Interviewer: The target is a polymerase beta nucleotidyltransferase domain-containing protein from Myxococcia.

Target sequence: MDLEPARDRILREVSAVAVIYLFGSAARDDLHASSDVDLAFLADRPLDPVARFALQERIAGDLHRDVDLVDLRTASTVMRVQVIVGGQILFERDPAERALFEASALGAYARLNEARRDILEDVRRSGRVHG

Starting nanobody, with each chain numbered sequentially: QVQLVESGGGLVQAGDSLTLSCAASGRTSNVSLYGWFRQHPGKEREFVASITLRRDSIYYADSVKGRFTISRDDVKNMVYLQMNSLKPEDTAVYYCAAIDLLETGGKRRLTLYWGQGTQVTVSS

Structure prediction before any mutation:
Amino acid sequence: MDLEPARDRILREVSAVAVIYLFGSAARDDLHASSDVDLAFLADRPLDPVARFALQERIAGDLHRDVDLVDLRTASTVMRVQVIVGGQILFERDPAERALFEASALGAYARLNEARRDILEDVRRSGRVHG
Amino acid sequence: QVQLVESGGGLVQAGDSLTLSCAASGRTSNVSLYGWFRQHPGKEREFVASITLRRDSIYYADSVKGRFTISRDDVKNMVYLQMNSLKPEDTAVYYCAAIDLLETGGKRRLTLYWGQGTQVTVSS
Repeated sequence: MDLEPARDRILREVSAVAVIYLFGSAARDDLHASSDVDLAFLADRPLDPVARFALQERIAGDLHRDVDLVDLRTASTVMRVQVIVGGQILFERDPAERALFEASALGAYARLNEARRDILEDVRRSGRVHG
Repeated sequence: QVQLVESGGGLVQAGDSLTLSCAASGRTSNVSLYGWFRQHPGKEREFVASITLRRDSIYYADSVKGRFTISRDDVKNMVYLQMNSLKPEDTAVYYCAAIDLLETGGKRRLTLYWGQGTQVTVSS
């Protein structure tokens, strides 16, 4: 699948894009007719949610497939790590900037994983969940 | 499941070099990232270095950049951390980590695995 139309549209419509990723099944070359195309971008500022949805639908038109477009500035830590470890890079403004983003997201994920582990150990010892 | 076993820690002098090794075994086919984290006494684990297997991308924390090198032997399923110009501030328990990303039926599952850790102590 040619993803240049999608990359180029994101670069035209979103200001100050630092990175664009392809992730999910398309990044694994496991595409089939019913597969969505999963795209993620990082920009200096978050994109307005209405604008993000409109852009998502325009990209879907470009590719003739359903598209899920993720704004990494507002995405969860888990979503950021899924994109980082499973994705391919379609565009990067500066490799050093991308490296810093990825290192920060991985660090945050490790801290989140430690917090969840502590909660599970508390439940095991006390026999109840503390919310 | 993925098992990780670190080795190579010990007591060294400031300025010395040390190589940590991590042997990965089990169901490693879905591992997307191997990395090293460290934990100073009383602090949370902090990122040190990683390699993303899909695109061979390597990342380092600023505090170790230029001194530490991560590498991988995919035939032996080994991950290494070469630590040069060691400082007392590098004293910590070092943990090997693996992130496995499983995509099945359109669902994505992320699992983080840890080794038991290996102590590195750098005396001044």

Every structure and effect on binding here is computed, not measured.

Does changing the binder's Thr52 to Val and Arg54 to Leu strengthen its hold on the target?

Designer: Yes, predicted binding strengthens, and this variant becomes the current lead. In CDR2, Arg54 hydrogen-bonds to the target backbone but sits near the target's Arg28, another positive charge. Leucine gives up those bonds and lies against target Gly86, Gly87 and Gln88, while Val52 keeps threonine's contact with target Val85. Less repulsion and a more hydrophobic fit may both contribute.

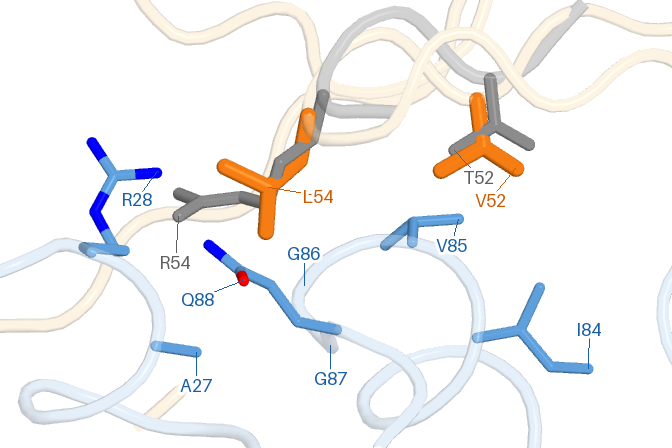
Binder Arg54 to Leu and Thr52 to Val near target Arg28 and Val85 through Gln88, with old side chains gray, new ones orange and target residues blue. Each close-up shows one of several predicted models, with close polar atoms joined by dashes; only those that persist from model to model count as bonds in the text.

Interviewer: True or false: binder Leu33 to Asn with Tyr59 to Arg would boost affinity.

Designer: False; predicted affinity drops sharply, and the current lead stays. Leu33 in CDR1 rests against target Val85 and Leu106, and Tyr59 in CDR2 hydrogen-bonds to target Arg98 and Glu102. The variant cannot be placed reliably, so I can only infer that asparagine suits the hydrophobic patch poorly, or that arginine is repelled by Arg98.

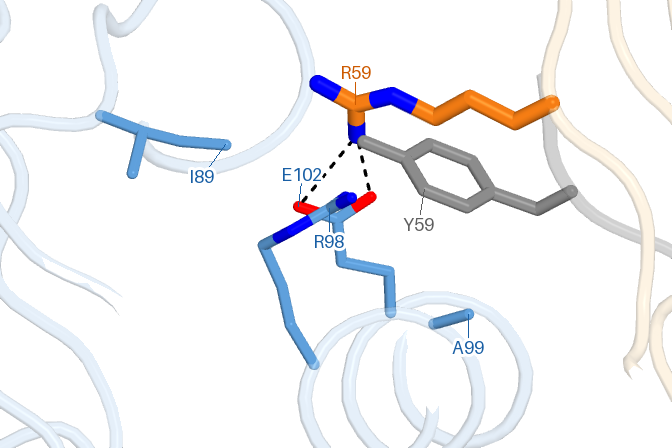
Binder Tyr59 to Arg, with target Arg98, Ala99 and Glu102.

Interviewer: Does the nanobody bind better with Arg55 to Leu, Leu101 to Val and Leu112 to Pro?

Designer: No, it is predicted to bind far worse, so these mutations are dropped. The new contacts are uncertain, but leucine cannot reproduce Arg55's salt bridge to target Glu102 or its hydrogen bonds to the target backbone. In CDR3, valine shortens a side chain that meets target Val85, and proline could distort the backbone beside target Tyr109 and Asn113. Any of these could matter.

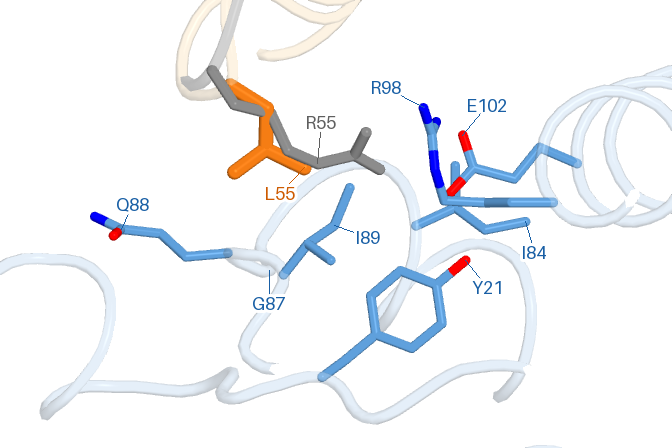
Binder Arg55 to Leu, overlaid on the earlier design's pose, with target Ile84, Gly87 and Glu102.

Interviewer: Does the binder lose affinity with Leu110 to Phe, Thr111 to Tyr and Leu112 to Ile?

Designer: Yes, the predicted loss is large, and the current lead stands. Leu110 nestles among target Val78, Val81, Gln82 and Tyr109. Leu112 also meets that tyrosine, which Thr111 only grazes. Two aromatic rings and a differently branched side chain might crowd this part of CDR3, though there is no trustworthy pose to confirm it.

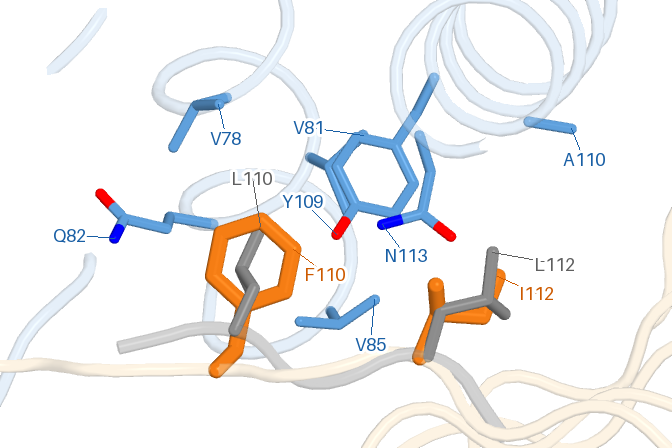
Binder Leu110 to Phe and Leu112 to Ile, with target Val81, Gln82, Tyr109 and Asn113.

Interviewer: Could you tell me whether Ser50 to Phe and Val52 to Phe make this a weaker binder?

Designer: Yes, weaker in the prediction, so neither is kept. Phe50 leans on target Leu106, which serine hardly reaches, and Phe52 touches target Ile84 as well as Val85. However, the binder's framework Phe47 loses its own contact with Leu106. The added bulk may displace packing that is already useful.

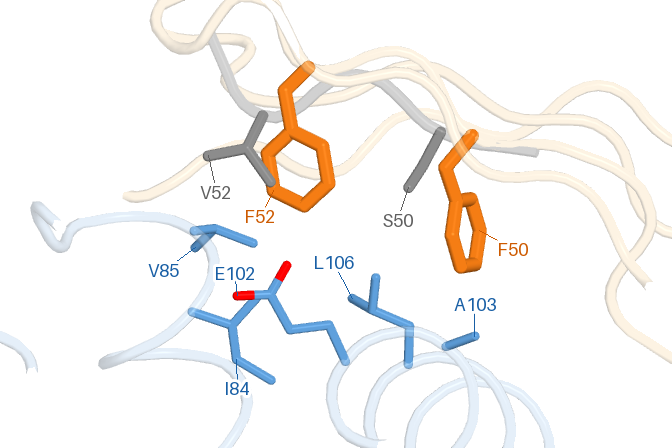
Binder Val52 to Phe and Ser50 to Phe, with target Ile84, Val85 and Leu106.

Interviewer: What would you anticipate from Leu54 to Arg and Tyr59 to Lys in the binder?

Designer: A large decline in computed binding, leaving the current lead in place. Arg54 returns to the neighbourhood of target Arg28. Lys59 keeps contact with target Ala99, but loses tyrosine's hydrogen bonds and sits near target Arg98. Both mutations put positive charge beside a target arginine, a plausible cause of the decline.

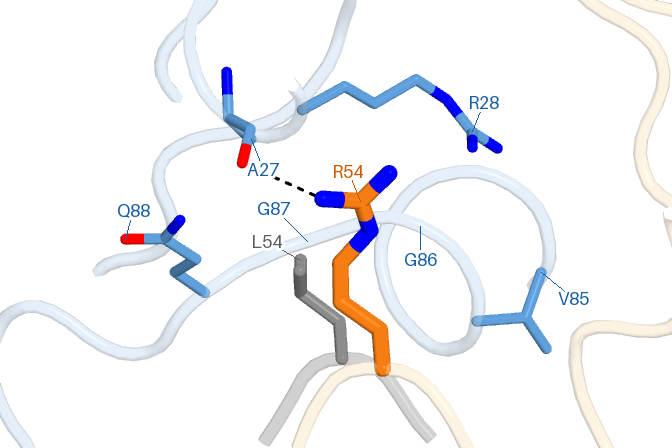
Binder Leu54 to Arg, with target Ala27, Arg28 and Gly86.

Interviewer: Do binder Leu54 to Gln and Leu110 to Val strengthen the hold?

Designer: No, modelled binding gets weaker, and both leucines stay. Gln54 hydrogen-bonds to the backbone of target Ala27 and Gly86 but no longer covers Gly87 and Gln88. The shorter Val110 misses target Val78. Binder Ile99 and Arg108 gain contacts, so the lost packing may outweigh several new interactions.

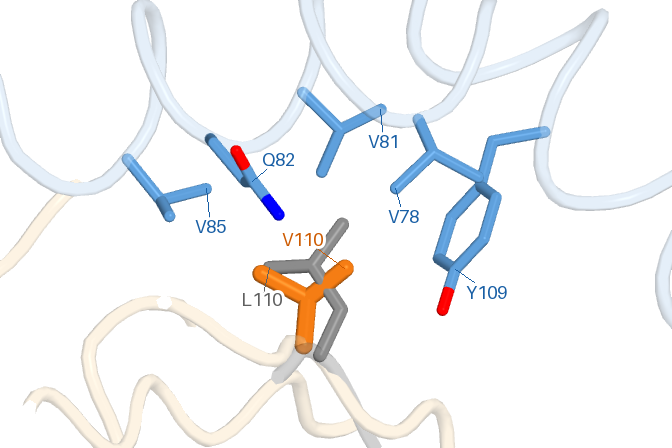
Binder Leu110 to Val, with target Val78, Val81, Gln82 and Tyr109.

Interviewer: True or false: binder Arg108 to Gln with Leu112 to Phe would raise affinity.

Designer: False; predicted affinity goes down, and the variant is set aside. Gln108 makes a backbone hydrogen bond with target Gln82 but lacks arginine's salt bridge to target Asp38 and its contact with Phe23. Phe112 adds contact with target Ala110, while binder Trp114 loses its hydrogen bond to target Asn113. Either lost polar interaction could contribute.

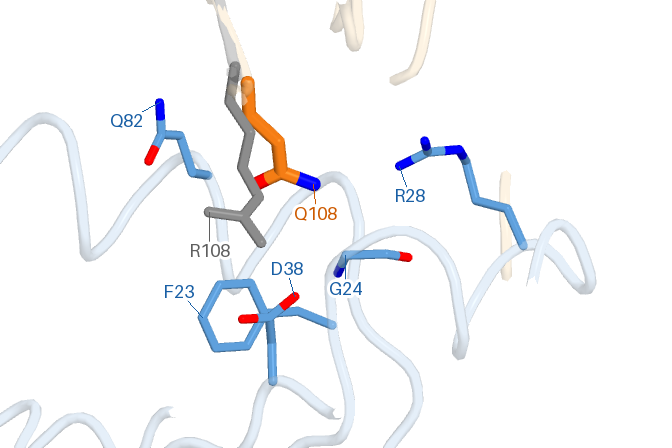
Binder Arg108 to Gln, with target Phe23, Asp38 and Gln82.

Interviewer: Does the nanobody bind better with Glu103 to Thr, Arg108 to Asp and Thr111 to Met?

Designer: No, it is predicted to bind worse, so the current lead holds. Target Arg28 gains a hydrogen bond with Thr103 and a salt bridge with Asp108, while binder position 111 remains peripheral. The bridge to target Asp38 and the contact with Phe23 disappear again, suggesting that the new pairings do not make up for them.

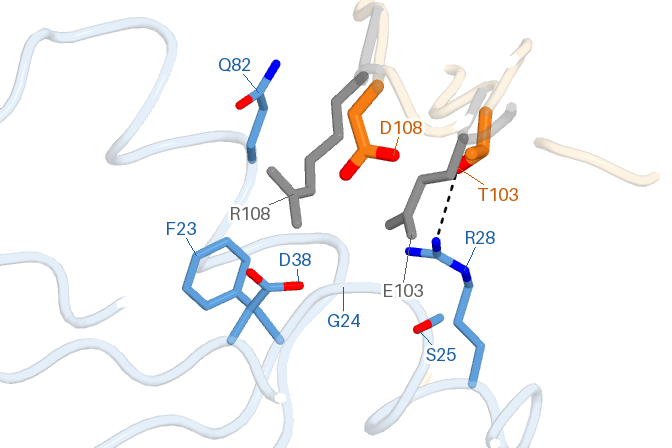
Binder Arg108 to Asp and Glu103 to Thr, with target Phe23, Arg28 and Asp38.

Interviewer: Does the binder lose affinity with Leu54 to His and Arg55 to Lys?

Designer: Yes, much of its predicted affinity is lost, and neither mutation is kept. Lys55 retains the hydrogen bonds to the backbone of target Ile84 and Gly87, but loses contact with Ile89 and the salt bridge to target Glu102. His54 trades contact with target Gly87 and Gln88 for a hydrogen bond to Val85's backbone. Arginine's reach may matter beyond its charge, although histidine could share the blame.

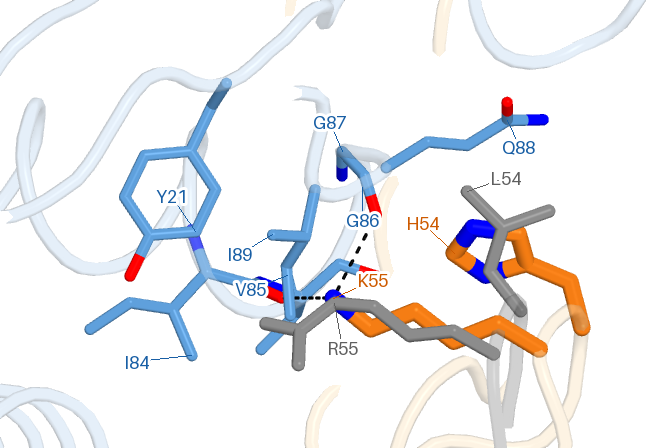
Binder Arg55 to Lys and Leu54 to His, with target Ile84 through Ile89.

Interviewer: I wonder whether Ser57 to Asp, Leu102 to Glu and Glu103 to Ile make this a weaker binder.

Designer: Stronger, in fact, by prediction, and this becomes the current lead. Where serine has no lasting contact, Asp57 in CDR2 forms a salt bridge with target Arg98. Ile103 keeps glutamate's contacts with target Gly24 and Arg28, and binder Ser32 and the Leu101 backbone gain hydrogen bonds to that arginine. Binder position 102 has no steady partner before or after. The new charge pair is an attractive explanation, but it is not isolated.

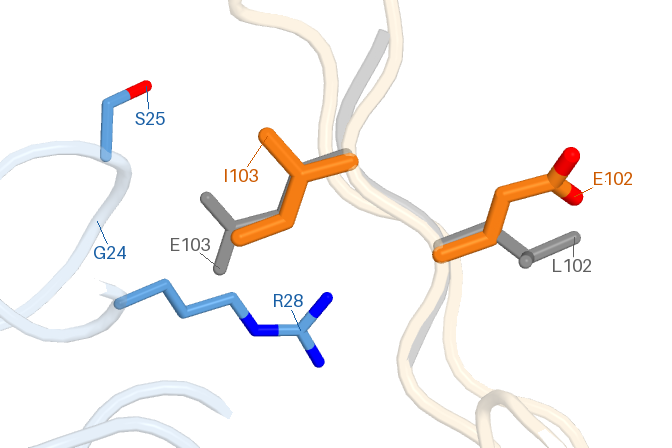
Binder Glu103 to Ile and Leu102 to Glu, with target Gly24, Ser25 and Arg28.

Interviewer: What outcome would you expect from binder Ser50 to Asp and Asp57 to Glu?

Designer: A steep decline in predicted binding, so the variant is dropped. No dependable pose emerges. Ser50 lies just within reach of target Leu106, where a charge could be costly to bury, and the longer Glu57 might alter the bridge to target Arg98.

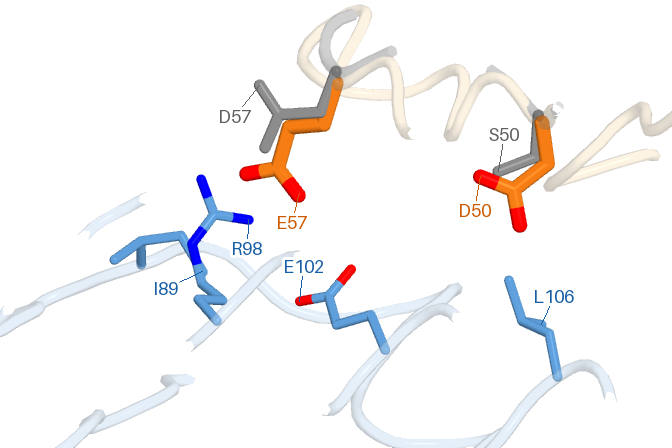
Binder Asp57 to Glu and Ser50 to Asp, overlaid on the earlier design's pose, with target Arg98, Glu102 and Leu106.

Interviewer: Do binder Asn30 to Ser and Lys107 to Arg tighten the grip?

Designer: No, computed binding stays roughly where it is, and the current lead is unchanged. Position 30 in CDR1 only brushes target Arg28 either way, and position 107 in CDR3 has no persistent partner. Binder Leu101 loses its packing against target Arg28, and binder Arg108 a backbone hydrogen bond to target Gln82, apparently at little cost.

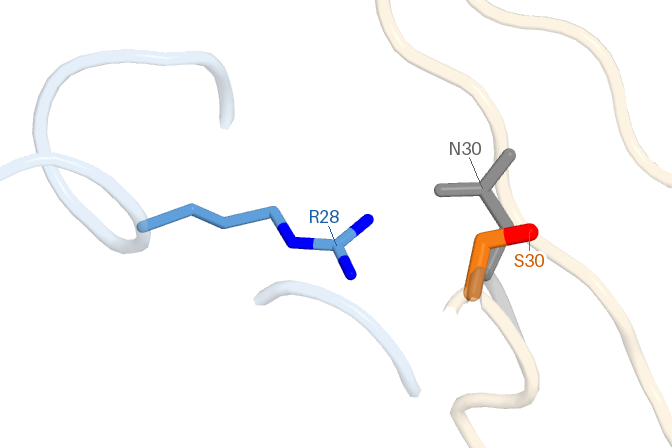
Binder Asn30 to Ser, with target Arg28.

Interviewer: True or false: binder Asp57 to Glu with Asp100 to Thr would boost affinity.

Designer: False; predicted affinity stays about level, and neither mutation carries forward. Glu57 preserves the bridge to target Arg98, though it approaches the like-charged target Glu102. Binder position 100 makes no steady contact in either form. Since glutamate seems tolerated at 57, Asp50 is the likelier cause of the earlier steep decline.

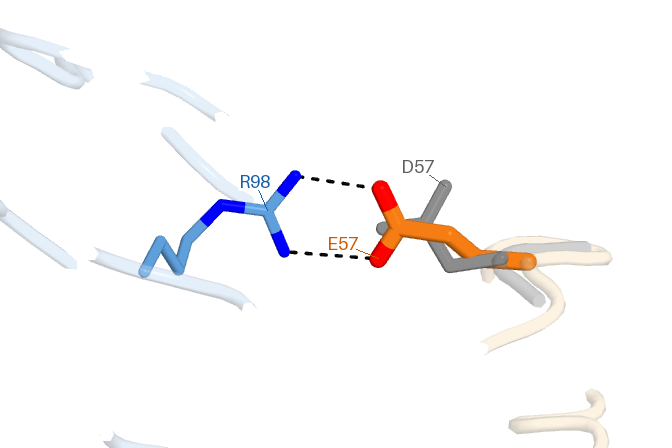
Binder Asp57 to Glu, with target Arg98.

Interviewer: Does the nanobody bind better with Tyr59 to Leu and Ile103 to Val?

Designer: Yes, it is predicted to bind better, making this the current lead. Leu59 gives up tyrosine's hydrogen bonds and settles against Ala99, Glu102 and Ala103 on a target helix. Val103 still touches target Arg28 but leaves Gly24, and binder Ser32 and Leu101 lose their bonds to Arg28. Leucine may suit the small, nonpolar alanines, but the contacts do not fully explain the gain.

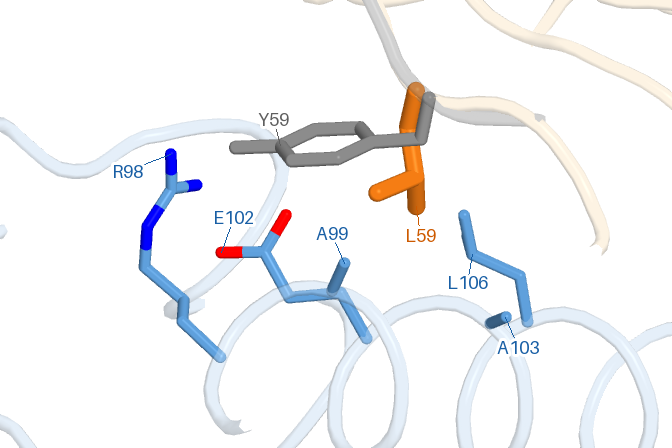
Binder Tyr59 to Leu, with target Arg98, Ala99, Glu102 and Ala103.

Interviewer: Does the binder lose affinity with its Val52 to Thr, Leu59 to Tyr and Glu102 to Leu?

Designer: Yes, the predicted loss is large, so the current lead remains. All three restore starting residues. Thr52 still meets target Val85, Tyr59 regains its hydrogen bonds but leaves target Ala103, and binder Leu102 has no stable contact. This fits a preference for aliphatic side chains at 52 and 59, though the contacts leave the size of the loss unexplained.

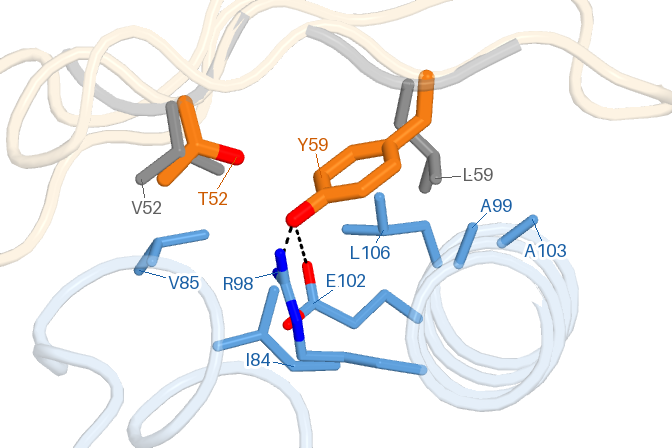
Binder Leu59 to Tyr and Val52 to Thr, with target Val85, Arg98, Glu102 and Ala103.

Interviewer: Which design comes out best overall?

Designer: The one carrying Thr52 to Val, Arg54 to Leu, Ser57 to Asp, Tyr59 to Leu, Leu102 to Glu and Glu103 to Val. It is predicted to bind far better than the start, with a confidently modelled interface.

Its sequence: QVQLVESGGGLVQAGDSLTLSCAASGRTSNVSLYGWFRQHPGKEREFVASIVLLRDDILYADSVKGRFTISRDDVKNMVYLQMNSLKPEDTAVYYCAAIDLEVTGGKRRLTLYWGQGTQVTVSS

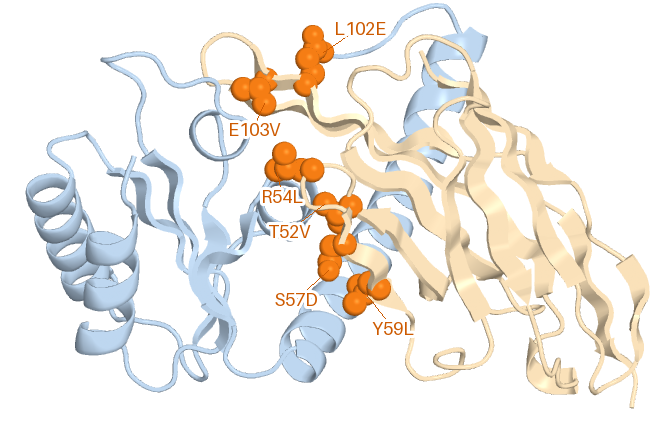
The whole final complex, with the target pale blue, the binder pale orange and side chains that differ from the start as orange spheres.

Interviewer: What does this target want from a binder?

Designer: The predictions favor moderately sized hydrophobic side chains: binder Val52 and Leu33 against target Val85, Leu54 over target Gly86 through Gln88, Leu59 beside target Ala99 and Ala103, and Leu110 and Leu112 around target Tyr109. The binder's framework Phe37, Phe47 and Trp114 extend that contact along the target helix. The favored charge pairs are binder Arg55 with target Glu102, binder Arg108 with target Asp38, and an acidic residue at binder position 57 with target Arg98.

Because the mutations come in groups, each position's preference is an inference. With that caution, the predictions favor avoiding positive charge at binder positions 54 and 59, aromatic bulk at 50 and 52, and negative charge at 50. They also argue against resizing the binder's Leu110, replacing its Leu112, or trading its hydrophobic contacts for extra hydrogen bonds.